The binder covers a largely hydrophobic surface of strands and neighbouring loops on Nudix (nucleoside diphosphate linked moiety X)-type motif 5, from Deuterostomia. All structures and binding effects here are computed predictions, not measurements.

Target sequence: NSAADGVGIIALLKRTLHKDCVVLVKQFRPPMGCHTLEFPAGLIDDNESAETAALRELKEETGYKGEVVGVTPVTCLDPGLSNCTTNIVMVNINGDDIENINPTQQLGKISDMNNAAVMYQSIIVLSLCL

Starting binder, a four-helix minibinder: DEVLARFMEIMINIFILVFYGMISKKTFKKLQKALSKYVEKESKDDKEFQKRFKKMKEKFDELVEDEGLSNEEKIKILEEMKKQ

The two are predicted to dock like this:
Amino acid sequence: NSAADGVGIIALLKRTLHKDCVVLVKQFRPPMGCHTLEFPAGLIDDNESAETAALRELKEETGYKGEVVGVTPVTCLDPGLSNCTTNIVMVNINGDDIENINPTQQLGKISDMNNAAVMYQSIIVLSLCL
Amino acid sequence: DEVLARFMEIMINIFILVFYGMISKKTFKKLQKALSKYVEKESKDDKEFQKRFKKMKEKFDELVEDEGLSNEEKIKILEEMKKQ
Repeated sequence: NSAADGVGIIALLKRTLHKDCVVLVKQFRPPMGCHTLEFPAGLIDDNESAETAALRELKEETGYKGEVVGVTPVTCLDPGLSNCTTNIVMVNINGDDIENINPTQQLGKISDMNNAAVMYQSIIVLSLCL
Repeated sequence: DEVLARFMEIMINIFILVFYGMISKKTFKKLQKALSKYVEKESKDDKEFQKRFKKMKEKFDELVEDEGLSNEEKIKILEEMKKQ
């Protein structure tokens, strides 16, 4: 099995007349009672490529539409416990694209359990300029 | 500390991108600087954290630049440092 359990996404936001920025999220982690700085990330669905999962998760967590630049081999990871592995996917976001001017998170899939308020508070999008 | 562990995880991931040739060493340094600046700003009122954060960054930089270690060895050591 060459595919990992999940993806971590390193996304660069590129806009004319602006410095490039890296896109991250702050997530509220109830066990710790605080927000942590993280890359956008998620599990790869059945019959889904790492590339497709990365673009889907990026769109869901940040609202940005991106294009894959590259994918690493499987790395050891992470929040999953026993066998959680990830691919790290590098993504470029065209910030001049109309779809990316006012990005809208799609956290509804995460809040499908009638707990939407908690999930909305847990994910804050950041752009750090290089 | 969990905040330090997450920062280290981010730094390890961008280092892996350099290792696989997906970003340049210059881009890696820019990313490292931007992330460090953000964390320092967000923790400006916590002098104990600032001290630990600076120490961690110095150890990370020293390890990454150690020509006596393979990239695999560096990653293994960084993962251990993350668990502290």

Every change is in the binder and is judged against the template, the best design so far.

## Design 1

Q: What does E9D/I10L/Y20H, in helix 1, do?

A: The design is far less likely to bind, by the model, and is dropped. In the template, Ile10 rests on target Leu37 and Phe39, Tyr20 meets target Thr72 and Pro73, and Glu9 has no lasting partner. No reliable pose emerges afterwards, and no single change can be blamed.

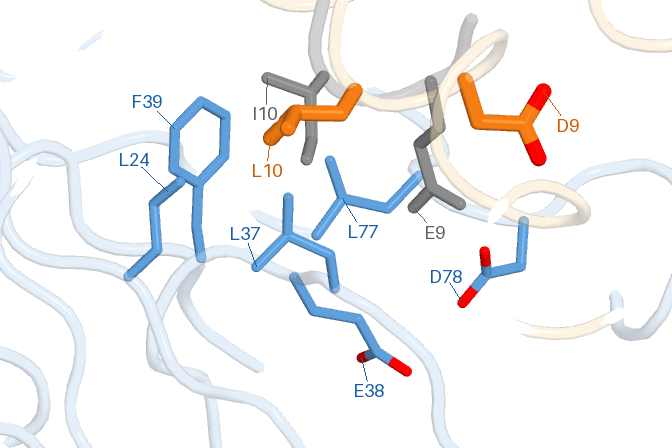
I10L and E9D near target Leu37, Phe39 and Asp78, with old side chains gray, new ones orange and target residues blue. In every panel, a dashed line is a polar contact in that particular model; the description keeps to bonds found in a majority of the models.

## Design 2

Q: How does E2H/E9Q/M22I fare?

A: It is predicted to strengthen binding and becomes the template. In the loop after helix 1, Ile22 keeps methionine's contacts with target Gly70, Val71 and Met90 and adds Thr72. Nearby, binder Ile16 gains target Thr72, and binder Leu17 gains Met90. His2 lies against target Met32 as glutamate did, while position 9 remains unpartnered. Snugger loop packing or the removal of negative charge could be responsible.

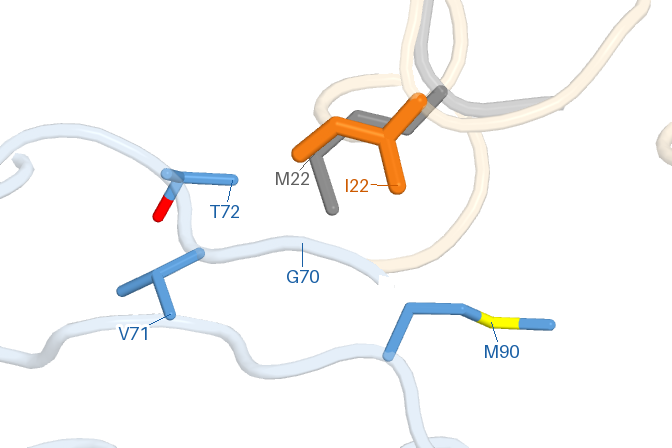
M22I beside target Gly70, Val71, Thr72 and Met90.

## Design 3

Q: What follows from Y20H/L31I?

A: Binding is more likely, by the model, so both changes carry forward. The smaller ring of His20 still covers target Thr72 and Pro73. In helix 2, Ile31 keeps target Leu130 but loses Val22, and binder His2 picks up target Cys34. These contacts do not clearly explain the gain, though Y20H is evidently tolerated in this setting.

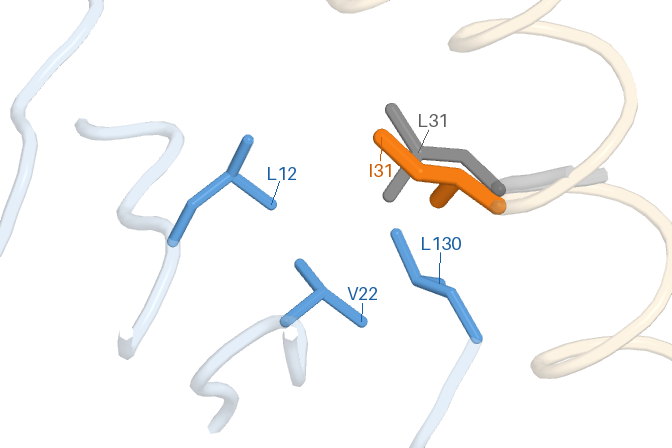
L31I near target Leu12, Val22 and Leu130.

## Design 4

Q: What about Q9M/H20L, in helix 1?

A: The pair is predicted to weaken binding greatly and is discarded. Gln9 only grazed target Phe39, while His20 lay on target Thr72 and Pro73; the new design has no dependable pose. A ring, whether tyrosine or histidine, may suit that proline better than leucine does, but Q9M could also be responsible.

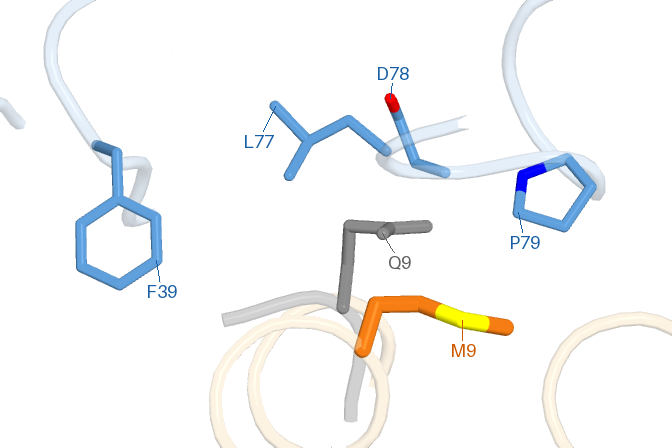
Q9M near target Phe39, Leu77, Asp78 and Pro79.

## Design 5

Q: What does K57F do in helix 3?

A: It makes binding far less likely, by the model, and the template stays. Neither side chain holds a contact with the target, yet helix 1 rearranges its packing. Binder Val3 and Phe7 gain contacts, while His2, Arg6 and Ile16 lose target Cys34, Glu38 and Thr72, respectively. The effect seems indirect, perhaps through the binder's own fold.

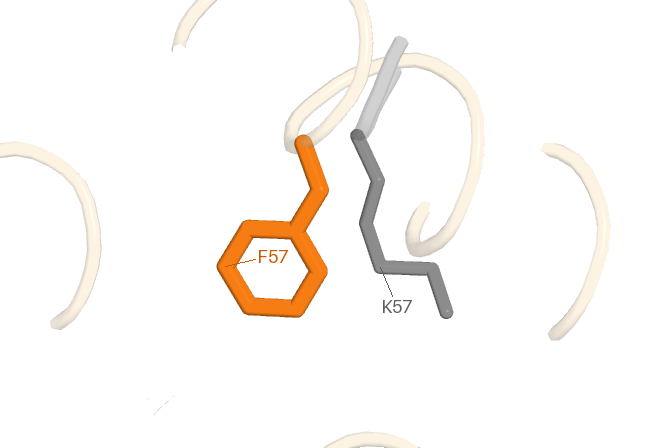
K57F, with the old binder laid onto the new pose and no target residue close enough to draw.

## Design 6

Q: How does A34S/K82H compare?

A: It is predicted to weaken binding and is set aside. In helix 2, Ala34 brushed target Leu128, Cys129 and Leu130; serine hydrogen-bonds to the Cys129 backbone. In helix 4, histidine loses Lys82's faint contact with target Leu77 and Asp78. The new bond may not repay the cost of taking a hydroxyl out of water, although neither change is isolated.

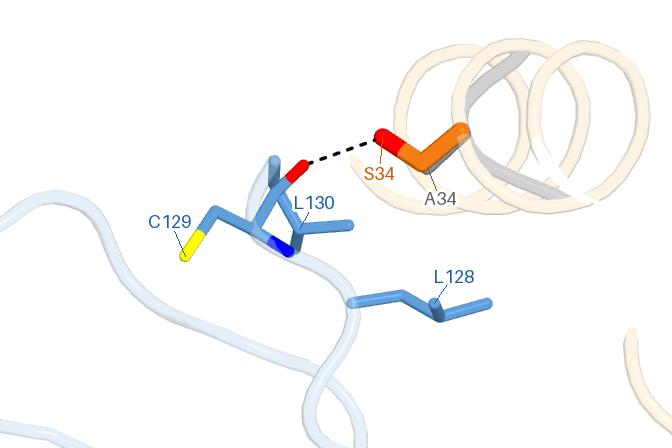
A34S beside target Leu128, Cys129 and Leu130.

## Design 7

Q: What happens with I23M, in the loop after helix 1?

A: The design is more likely to bind, by the model, and takes over as template. Both side chains sit against target Met90, so no new partner explains the gain. Flexible, unbranched methionine may simply fit this hydrophobic spot more comfortably.

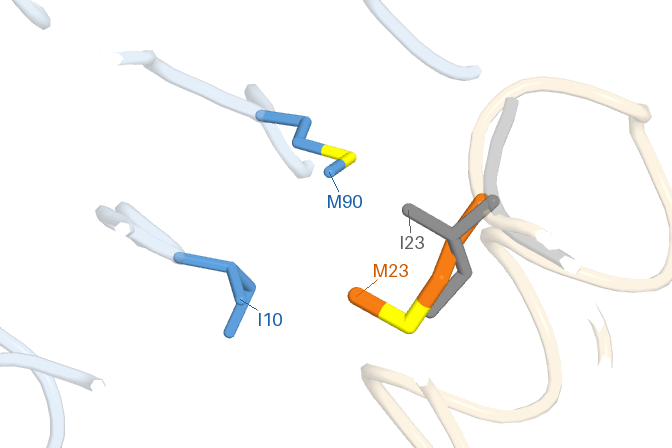
I23M near target Ile10 and Met90.

## Design 8

Q: What does the reversal I31L do?

A: Restoring leucine is predicted to weaken binding, so Ile31 stays. In this comparison both side chains reach target Val22 and Leu130, while distant binder His2 loses target Cys34. This lone change favors isoleucine, perhaps because branching near the backbone seats helix 2 better.

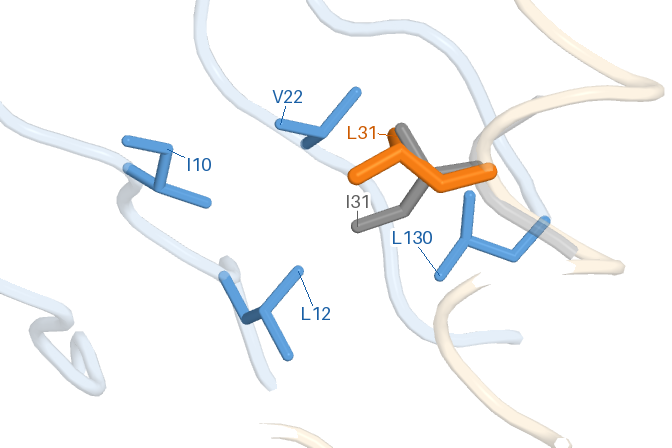
I31L near target Ile10, Leu12, Val22 and Leu130.

## Design 9

Q: How does Q9D/M23F/E42F fare?

A: It is much less likely to bind, by the model, and is not kept. Previously, Met23 rested on target Met90, Glu42 in helix 2 skimmed target Lys26, and Gln9 had no stable partner. Now no pose can be trusted. Rigid Phe23 might crowd its site, or Asp9 might destabilize helix 1, but the causes cannot be separated.

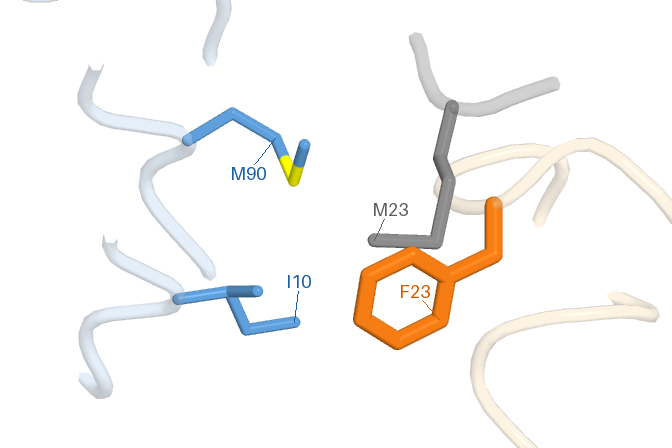
M23F near target Ile10 and Met90.

## Design 10

Q: What comes of I14A/L17V, in helix 1?

A: Together they are predicted to strengthen binding, giving a new template. Ile14 pressed on target Ile10, whereas alanine only grazes it and Phe39. Val17 retains target Ile10, Ile88 and Met90 but gives up Thr72.

Elsewhere, binder Ile10 gains target Leu24, and binder Met23 gains target Ile10. Binder Arg6 hydrogen-bonds to the target's Leu37 backbone and no longer sits near its like-charged Arg29. Smaller side chains plausibly let the helix settle closer.

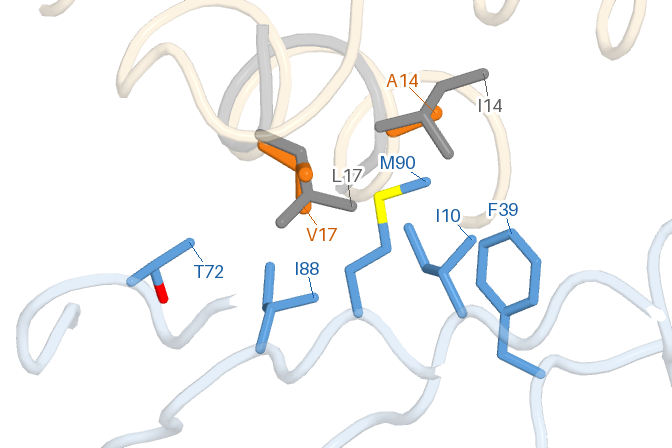
L17V and I14A near target Ile10, Phe39, Thr72, Ile88 and Met90.

## Design 11

Q: What is the effect of K82A, in helix 4?

A: Predicted binding is about the same, and the template stands. Neither lysine nor alanine engages the target steadily. Neighbouring binder Lys83 loses its salt bridge to target Asp78, suggesting that this ion pair contributes little.

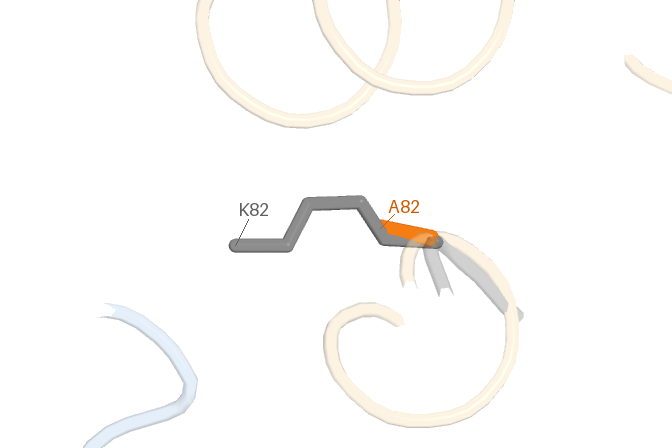
K82A, with no target residue close enough to draw.

## Design 12

Q: What does A14Q/M23S do?

A: Binding becomes less likely, by the model, and the pair is dropped. Gln14 makes fuller contact than alanine with target Ile10 and Phe39, but puts a polar amide against hydrophobic groups. Short Ser23 keeps target Met90 and loses target Ile10. Binder Val17 loses Met90, and binder Arg6 gives up its backbone hydrogen bond and again approaches target Arg29. Either change could have unsettled the helix.

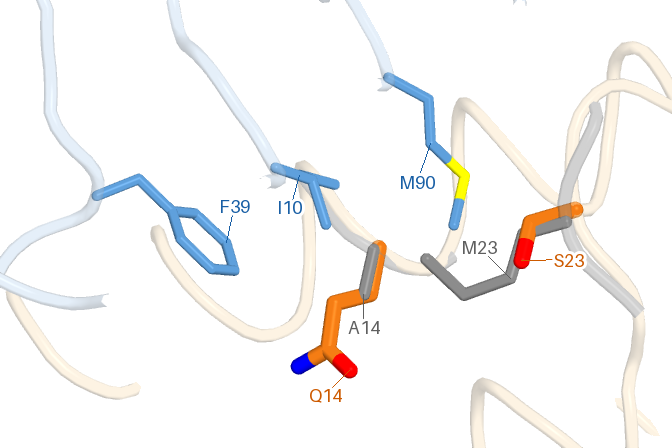
M23S and A14Q near target Ile10, Phe39 and Met90.

## Design 13

Q: How does Y38F, in helix 2, compare?

A: It leaves binding about as likely, by the model, so Tyr38 remains. Phenylalanine preserves the packing against target Leu37, Leu126 and Leu128 but cannot hydrogen-bond to target Lys26. The ring appears to matter more than the hydroxyl.

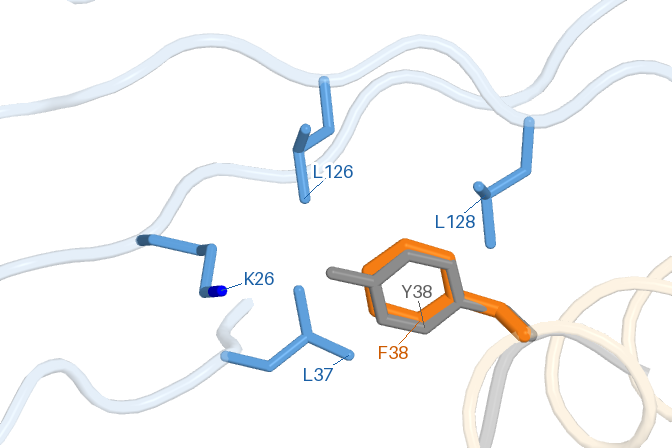
Y38F among target Lys26, Leu37, Leu126 and Leu128.

## Design 14

Q: What about R6N, in helix 1?

A: Predicted binding hardly changes, and Arg6 is retained. Asparagine keeps the contact with target Thr36 and the hydrogen bond to the Leu37 backbone, trading packing on Glu38 for Leu37. Binder Lys83 again loses its salt bridge. Positive charge seems unnecessary at position 6.

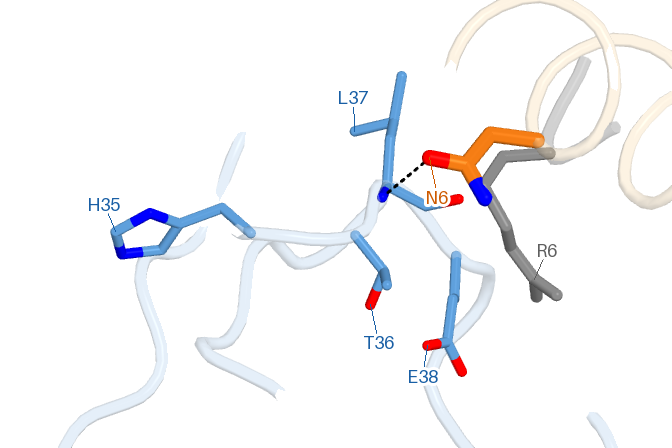
R6N beside target His35, Thr36, Leu37 and Glu38.

## Design 15

Q: What follows from K57F/K59A/K82A, in helices 3 and 4?

A: The combination is predicted to weaken binding and is left behind. None of these positions steadily touches the target, before or after. Still, binder Arg6 and Tyr38 lose their hydrogen bonds and binder Ile10 loses target Leu24, although binder Phe7 gains target Leu37. Given the earlier single changes, K57F is the likeliest cause, but K59A is untested alone.

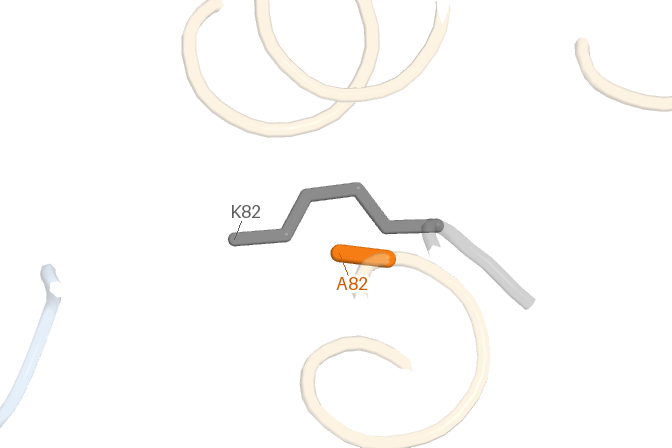
K82A, with no target residue near enough to show.

## Design 16

Q: How does K33N/K82A fare?

A: The design is about equally likely to bind, by the model, and the template is kept. Position 33, in helix 2, and position 82 lack lasting target contacts with either side chain, so these lysines appear dispensable.

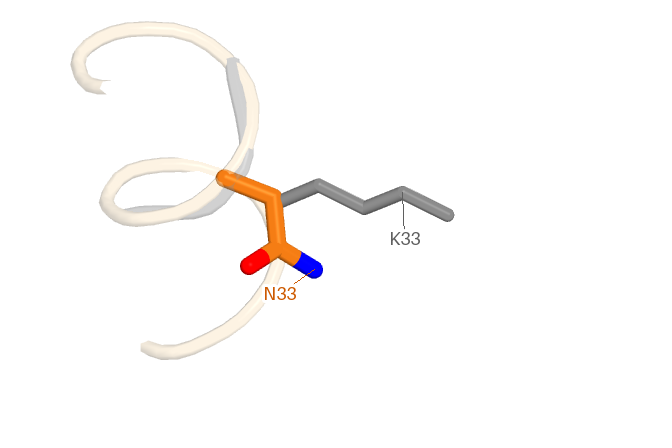
K33N, with no target residue close enough to draw.

## Design 17

Q: What does A34I/Y38L do in helix 2?

A: It is predicted to weaken binding sharply and is not adopted. Ile34 leans on target Leu128, which alanine only brushed. Leu38 keeps target Leu37 but loses Leu126, Leu128 and the hydrogen bond to Lys26. The pose shifts, costing binder His2 its contact with target Met32 and binder Arg6 its backbone hydrogen bond. Added bulk at 34, the missing ring at 38, or both may be responsible.

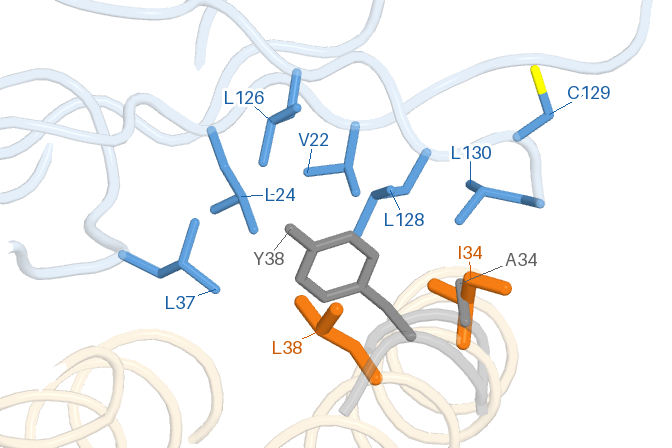
Y38L and A34I near target Leu37, Leu126, Leu128 and Leu130.

## What this target wants

The best is design 10, carrying E2H/E9Q/I14A/L17V/Y20H/M22I/I23M/L31I. By the model, it is far more likely to bind than the starting binder, and its interface is confidently predicted.

Final sequence: DHVLARFMQIMINAFIVVFHGIMSKKTFKKIQKALSKYVEKESKDDKEFQKRFKKMKEKFDELVEDEGLSNEEKIKILEEMKKQ

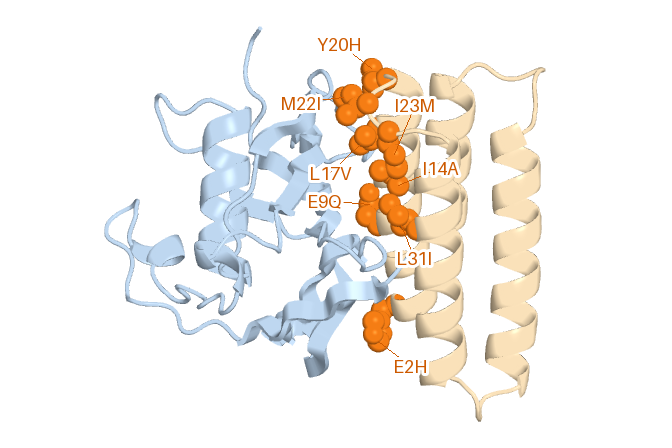
The final complex, with the target pale blue, the binder pale orange and side chains that differ from the start as orange spheres.

The predictions favor well-fitted hydrophobic packing. In helix 1, binder Ile10, Asn13, Ile16 and Val17 cover the patch around target Leu37, Phe39 and Ile88, with the small Ala14 and Val17 favored as a pair. Position 6 works with either arginine or asparagine bonding to the target's Leu37 backbone, and position 20 with a ring over target Pro73.

In the binder's loop, Ile22 and flexible Met23 meet target Met90. In helix 2, the predictions favor isoleucine at 31 against target Val22 and Leu130, and an aromatic ring at 38 against target Leu37, Leu126 and Leu128. Alanine is the safest choice seen at 34.

They argue against phenylalanine at binder position 57, despite its distance from the target. More tentatively, since these came with other changes, they disfavor aspartate or methionine at 9, glutamine at 14, leucine at 20 or 38, and serine or phenylalanine at 23.